# Side chains at a nanobody interface with anthranilate 1,2-dioxygenase

The target is the small subunit of anthranilate 1,2-dioxygenase from Burkholderiaceae.

Target sequence: MNVMSRPEAQHVRGKPAVPVETRLAIIDLYNAYAEALDERRYQDWAACFTEKAVYRLTTKENHDRNLPIAIIYCDGKGMIEDRAFTTVETTIAQPRTLRHFITGISVREKTESAYEVRANFLIVQTMLDRMTEIVMSGYYVDRVVESAEQGFLFEQKIAVSDTLLYPTSVVAPV

Starting nanobody, numbered sequentially rather than by an antibody scheme: EVQLVESGGGVVQPGGSLRLSCVASRIIFFFWPKAWYRQTPGNQRDWLATIWQEVPWAYADSVKGRFTVSRDNAKNTVYLQMNSLRPEDTALYYCRDGWSWYWGQGTLVTVSS

Here is the predicted structure of the unmutated complex.
């Protein structure tokens, strides 16, 4: 009878790219991100980013063509916090419920405490007297880093919108 | 709505021990990273320790070996066990979610003869 220990059972050439515990921890960060936005806790949303983080919202066309034009661009946590403050201060005239669905979270690459992460997103809204409707769909091209204090944080979040048309007023972060 | 309540502070002699508690009001946020900080007047808050996914995540060098972070899932509570306390450990101690902007009121620890 062959009794294998954990070390012997792990006799695999090469290491897995990302351990399961790390993937789950990064998923927790995405859940916190979505929840903060959905509950309009925009300062908590900003708390998910590093001091030098970049946040960008662009269209698929601009992203695919490597164009530097973005619907929203924040360079550094100061600009991200300014965006959060502005969003809190601009009251939505008509009440609505927002919901982020983030799926297909793929942790593709590890370089010393940094991870390249891709994910799909769908954002819906429900306003009084209306059926639920889609606001935006797209994907994230993110970089996530380890933090001793906070677990994982976004160092880069690029939201790539599938729409060819910009919303006329994109106030809330994506 | 989301609140973390710190307790367990008090006055102890040098070399003594204390255990601080942090109780989360929402169970979902209980599973987020929880970090302990301390602050003396006129200074920034210093990070001490973080617990995540039921195990310690990281410790600051200044407290490694003396402080231990842990959790009791049944009580929705995170603990900071402080041993071999020194006068320089005197501070207001805070617990915070790693992905939250908000701070509680803290619990005071005084280490003095």

All structures and outcomes here are computed predictions, and none has been tested experimentally.

## 1. Position 57

Q: What does p.Trp57Thr do in the binder's CDR2?

A: It is predicted to be strongly deleterious. Trp57 lies against target Ala148, Gly151 and Phe152 and hydrogen-bonds to the Ser147 backbone. With threonine, no reliable binding mode emerges, probably because a short side chain cannot cover this surface.

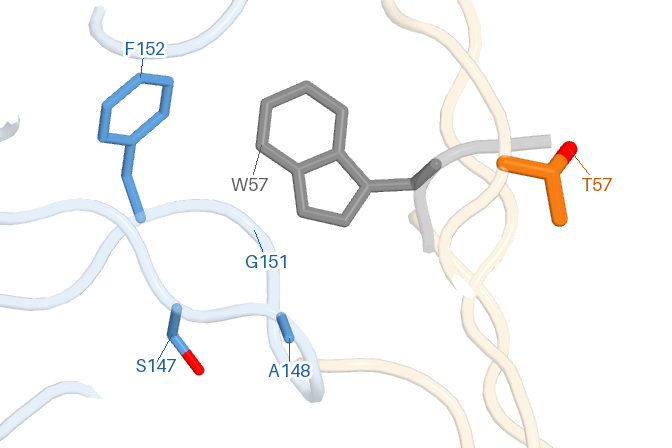
p.Trp57Thr overlaid on the parent's pose near target Ser147, Ala148, Gly151 and Phe152, with the old side chain gray, the new one orange and target residues blue. Each close-up shows one of several predicted models, with close polar atoms joined by dashes; the text goes by what most predictions agree on, which may be fewer bonds.

## 2. Position 33

Q: How does p.Pro33Val fare in CDR1?

A: The mutation is predicted to be neutral and is not kept. Valine rests on target Gln150 as proline does. Binder Trp32 gains contact with target Glu35, while binder Trp52 trades target Gly151 and Phe152 for Glu21 and Leu24.

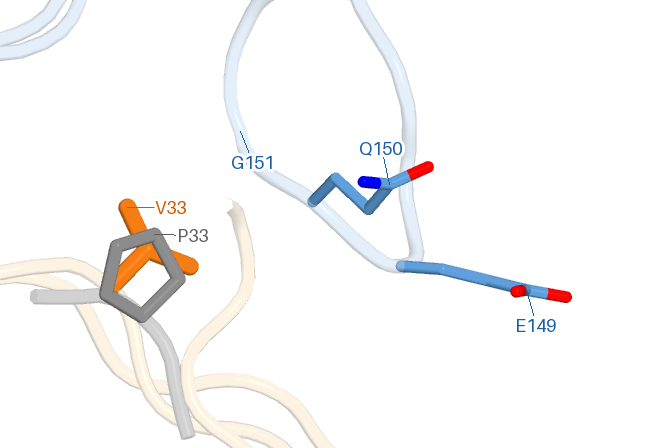
p.Pro33Val beside target Glu149, Gln150 and Gly151.

## 3. Positions 28 and 58

Q: What follows from p.Ile28Asp/p.Ala58Val?

A: The design badly underperforms in silico and has no dependable pose. In the parent sequence, Ile28 of CDR1 grazes target Glu35, and Ala58 of CDR2 meets target Ala148. Aspartate might repel the glutamate, or valine might crowd the alanine, but the effects cannot be separated.

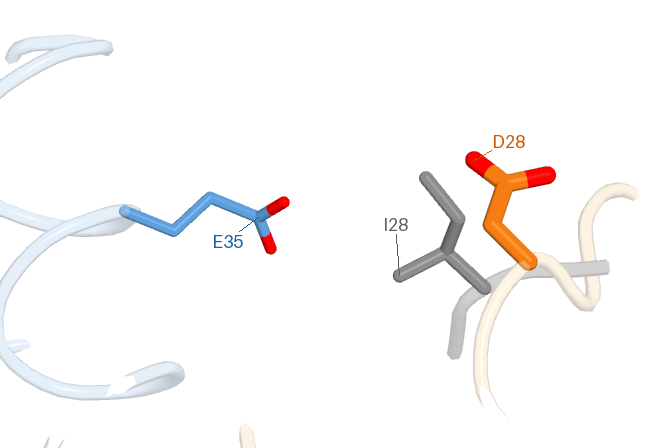
p.Ile28Asp overlaid on the parent's pose near target Glu35.

## 4. Positions 28 and 52

Q: What about p.Ile28Trp/p.Trp52His?

A: This pair is predicted to strengthen binding and becomes the parent sequence. Binder Trp28, like isoleucine, only brushes target Glu35, which binder Trp32 now contacts. In CDR2, His52 keeps tryptophan's contact with target Ala25, gives up Gly151 and Phe152, and hydrogen-bonds to Asp28. A polar ring plausibly suits that carboxylate, though neither mutation is tested alone.

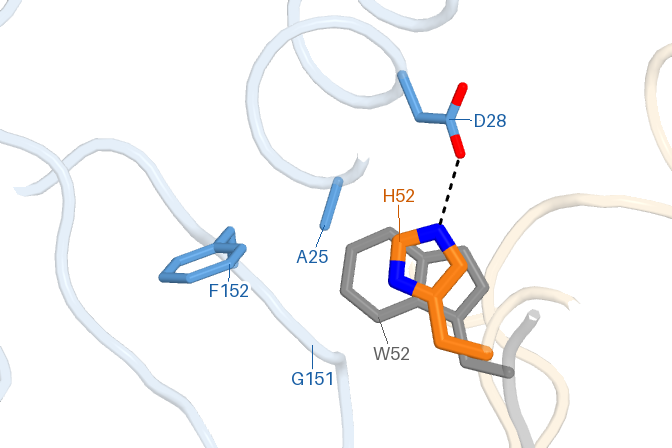
p.Trp52His with target Ala25, Asp28, Gly151 and Phe152.

## 5. Position 50

Q: What happens with p.Thr50Lys in CDR2?

A: A much weaker binder is expected, with no trustworthy pose. Thr50 sits against target Glu149 and hydrogen-bonds to the backbone of Ala148 and Glu149. Lysine complements glutamate's charge, but is probably too long to replace a hydroxyl held so close to the loop.

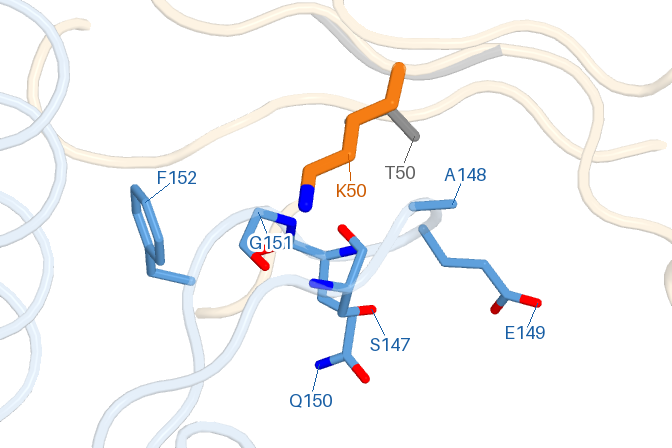
p.Thr50Lys overlaid on the parent's pose beside target Ser147 through Phe152.

## 6. Positions 50 and 98

Q: How does p.Thr50Glu/p.Gly98Ser compare with the parent sequence?

A: It is predicted to weaken binding sharply, and its placement is uncertain. Glutamate replaces Thr50's hydroxyl with a negative charge near target Glu149. Serine adds a side chain in CDR3, where the Gly98 backbone hydrogen-bonds to target Gln150. Either could be responsible.

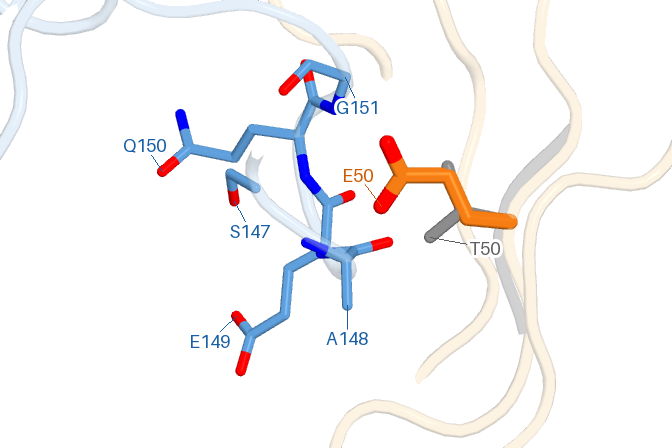
p.Thr50Glu overlaid on the parent's pose beside target Ser147 through Gly151.

## 7. Position 98

Q: What does p.Gly98Glu do by itself?

A: It is predicted to be highly deleterious, leaving no credible pose. Glycine's bond to target Gln150 uses the backbone, which glutamate also has. The likelier problems are bulk, lost flexibility or repulsion from target Glu149.

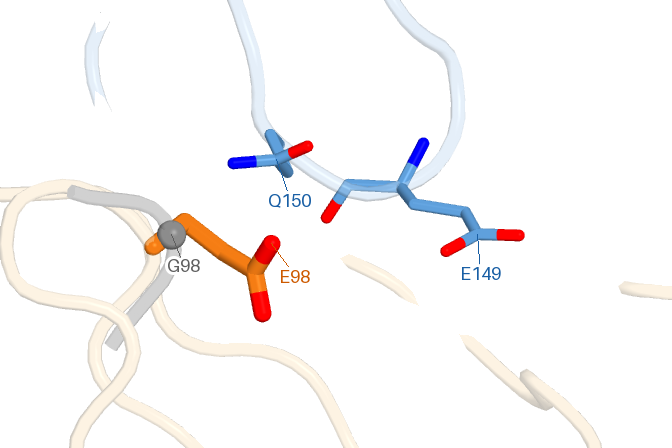
p.Gly98Glu overlaid on the parent's pose near target Glu149 and Gln150.

## 8. Positions 26 and 32

Q: What is the effect of p.Arg26Lys/p.Trp32Leu in CDR1?

A: The design is expected to be a far weaker binder. Arg26 forms a salt bridge with target Glu39, which lysine hardly reaches despite its matching charge. Trp32 covers target Asp28, Ala32 and Glu35, whereas leucine only skims Ala32 and Glu35. Binder Trp57 gains contact with target Ala25, but both mutated sites loosen, so either may contribute.

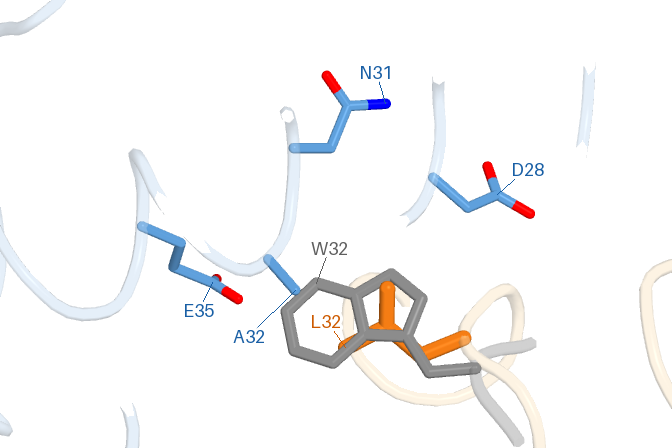
p.Trp32Leu with target Asp28, Asn31, Ala32 and Glu35.

## 9. Position 53

Q: What comes of p.Gln53Arg in CDR2?

A: It outperforms the parent sequence in silico and replaces it. Glutamine's hydrogen bond to target Asp28 becomes a salt bridge, and arginine also lies along target Leu24 and Ala25. A long hydrocarbon stem with a positive tip appears well matched to this partly nonpolar, partly acidic helix.

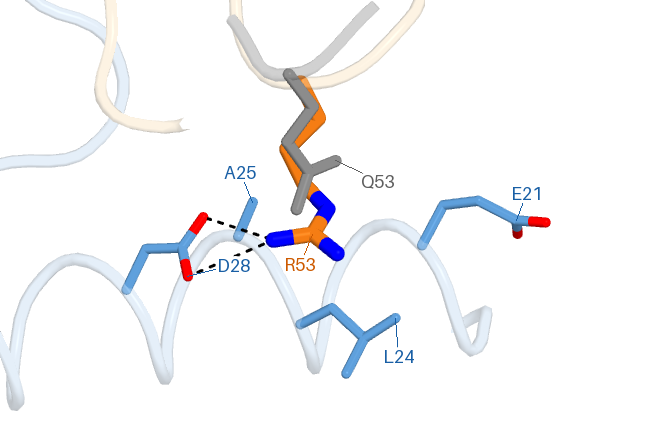
p.Gln53Arg with target Glu21, Leu24, Ala25 and Asp28.

## 10. Position 31

Q: Does p.Phe31Ile in CDR1 change anything?

A: It is predicted to be neutral, so the parent sequence stands. Both side chains make only glancing contact with target Asp28, although binder Arg53 adds packing against that residue.

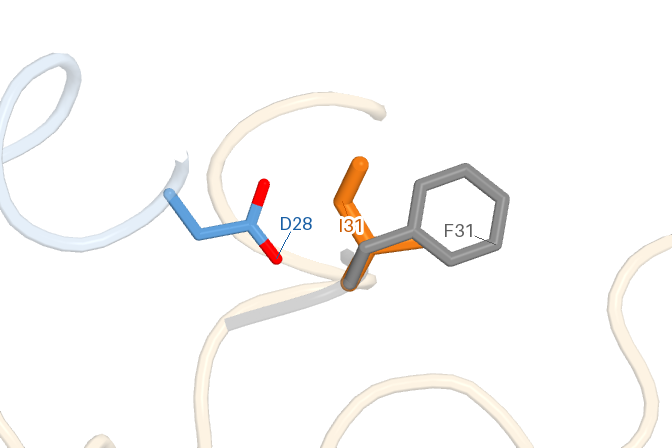
p.Phe31Ile near target Asp28.

## 11. Position 57

Q: How does p.Trp57Asn fare?

A: Binding is predicted to weaken greatly. Trp57 spans target Glu146, Ala148, Gly151 and Phe152 and bonds to the Ser147 backbone, while asparagine holds no stable contact. The binder shifts, its Trp32 leaving target Glu35 and its His52 leaving target Ala25 and Asp28. Together with the threonine result, this suggests that the large ring anchors the pose.

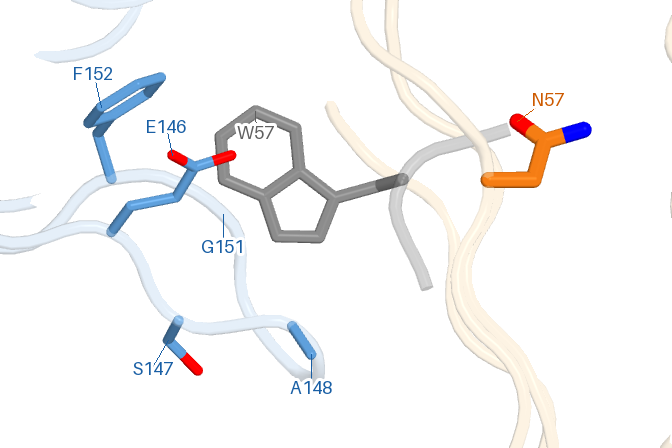
p.Trp57Asn with target Glu146, Ser147, Ala148, Gly151 and Phe152.

## 12. Position 31

Q: And p.Phe31Tyr?

A: The design performs on a par with the parent sequence in silico and is set aside. Tyrosine's hydroxyl could bond to target Asp28, but the side chain stays as peripheral as phenylalanine.

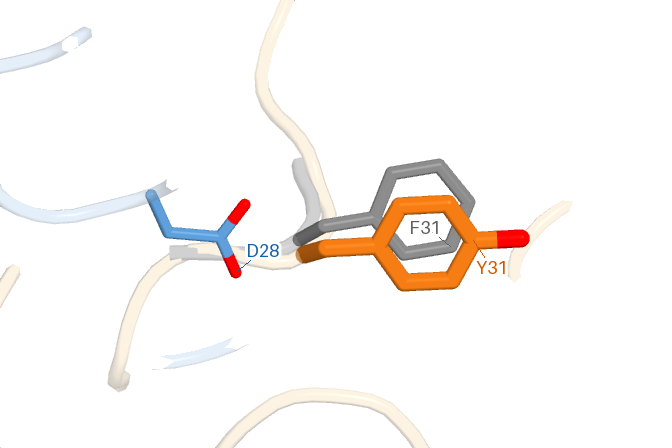
p.Phe31Tyr near target Asp28.

## 13. Position 53

Q: What does p.Arg53Phe do?

A: It is predicted to be deleterious. Phenylalanine still contacts target Leu24, Ala25 and Asp28 but cannot form the salt bridge. Since arginine also outperforms uncharged glutamine in silico, positive charge seems to matter here.

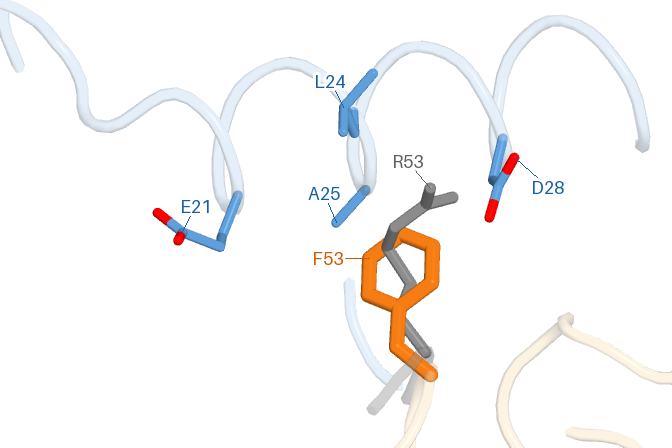
p.Arg53Phe with target Glu21, Leu24, Ala25 and Asp28.

## 14. Positions 31 and 101

Q: What results from p.Phe31Pro/p.Trp101Phe?

A: Predicted binding is essentially unchanged, and neither mutation is retained. Pro31 remains marginal to target Asp28. In CDR3, Phe101 preserves tryptophan's packing on target Gln43 and its main-chain hydrogen bond to Asp44. Binder Tyr102 adds a hydrogen bond to Gln43, without a net gain.

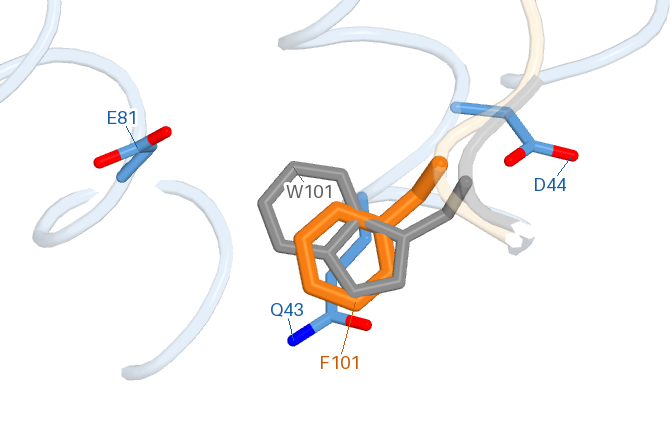
p.Trp101Phe with target Gln43, Asp44 and Glu81.

## 15. Position 32

Q: What does p.Trp32Leu do alone?

A: It underperforms in silico. Tryptophan presses against target Ala32 and Glu35, while leucine just grazes Ala32. Binder Phe29 picks up Glu35, and binder Arg53 loses target Ala25. A branched side chain may fit this helix face less well than a flat ring.

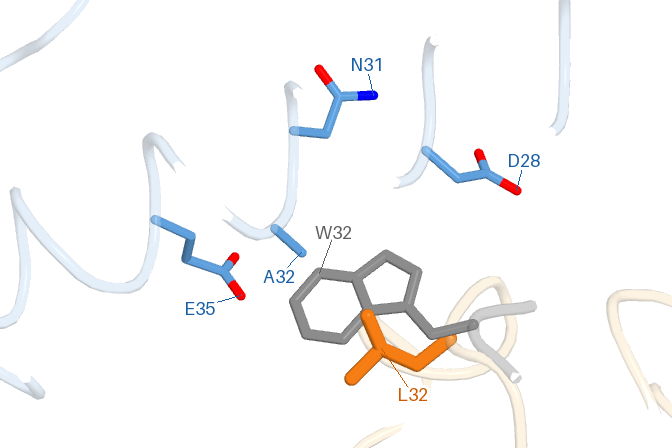
p.Trp32Leu beside target Asp28, Asn31, Ala32 and Glu35.

## 16. Position 32

Q: What about p.Trp32His?

A: This mutation is predicted to be beneficial and joins the parent sequence. Histidine stays against target Ala32 but loses Glu35, so the contacts alone do not explain the gain. Perhaps it keeps the flat shape that leucine lacks while suiting the acidic surroundings better than tryptophan.

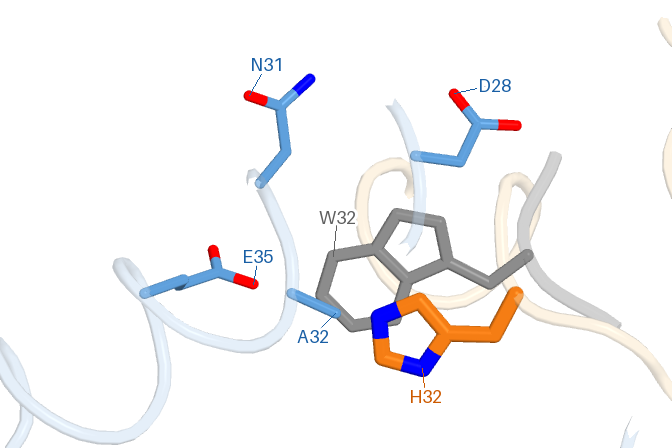
p.Trp32His with target Asp28, Asn31, Ala32 and Glu35.

## 17. Positions 96 and 100

Q: How does p.Arg96Lys/p.Ser100Gly fare in CDR3?

A: The pair is predicted to be neutral and is not adopted. Lysine loses arginine's faint contact with target Gln150. Serine rests on target Asp44, whereas glycine only brushes Asp44 and Ala47. Framework Tyr37 also stops packing against target Glu149. These contacts appear to contribute little.

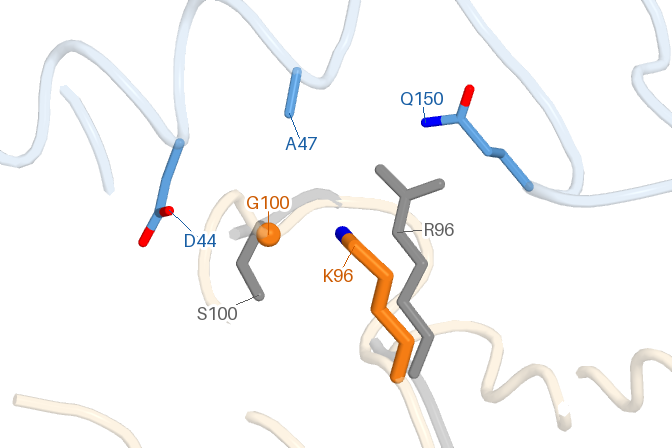
p.Arg96Lys/p.Ser100Gly with target Asp44, Ala47 and Gln150.

## 18. Position 101

Q: What is the effect of p.Trp101Leu?

A: Binding is expected to stay about the same, and the parent sequence is kept. Leucine loses tryptophan's hydrogen bond to the target Gln43 backbone, but still packs there and bonds to Asp44 through its own main chain. A ring seems unnecessary here.

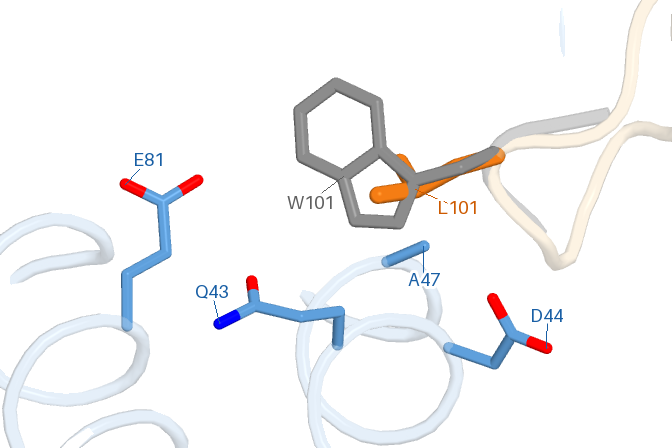
p.Trp101Leu with target Gln43, Asp44, Ala47 and Glu81.

## What the predictions favor

The best design carries p.Ile28Trp/p.Trp32His/p.Trp52His/p.Gln53Arg. It has a confidently modelled interface and is expected to be a much stronger binder than the starting nanobody.

Final sequence: EVQLVESGGGVVQPGGSLRLSCVASRIWFFFHPKAWYRQTPGNQRDWLATIHREVPWAYADSVKGRFTVSRDNAKNTVYLQMNSLRPEDTALYYCRDGWSWYWGQGTLVTVSS

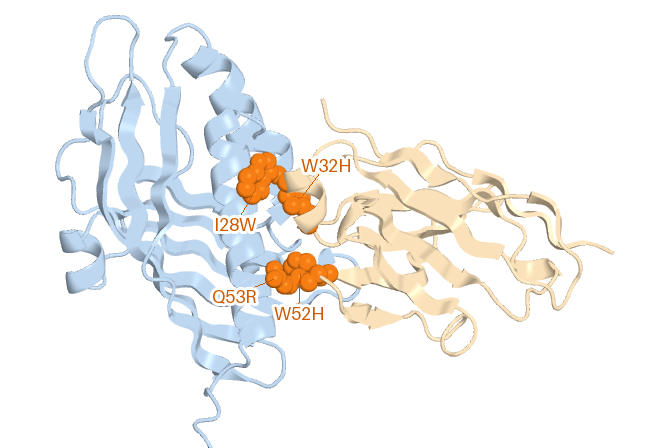
The final complex, with the target pale blue, the binder pale orange and side chains that differ from the start as orange spheres.

Around target Glu146 to Phe152, the predictions favor a close fit and backbone hydrogen bonds: a large aromatic at binder position 57, a small hydroxyl at 50 and glycine at 98. Binder Trp99 links this region to target Asp28, Leu29 and Ala32, and framework Tyr37 and Trp47 meet Glu149, though none of these binder residues is varied.

Along the target's acidic helix, they favor positive charge and compact polar rings. Binder Arg53 forms salt bridges with target Glu21 and Asp28 in the final model, and His32 rests on Ala32. Binder His52 bonds to Asp28, Trp28 packs against Glu35, and Arg26 pairs with Glu39 despite the like charge of nearby target Arg41. The evidence for these last three positions comes only from paired mutations.

Binder positions 31, 33 and 101 tolerate the substitutions tried, as do 96 and 100 together. The predictions argue against small polar residues at 57, long charged ones at 50 or 98, leucine at 32 and giving up the positive charge at 53.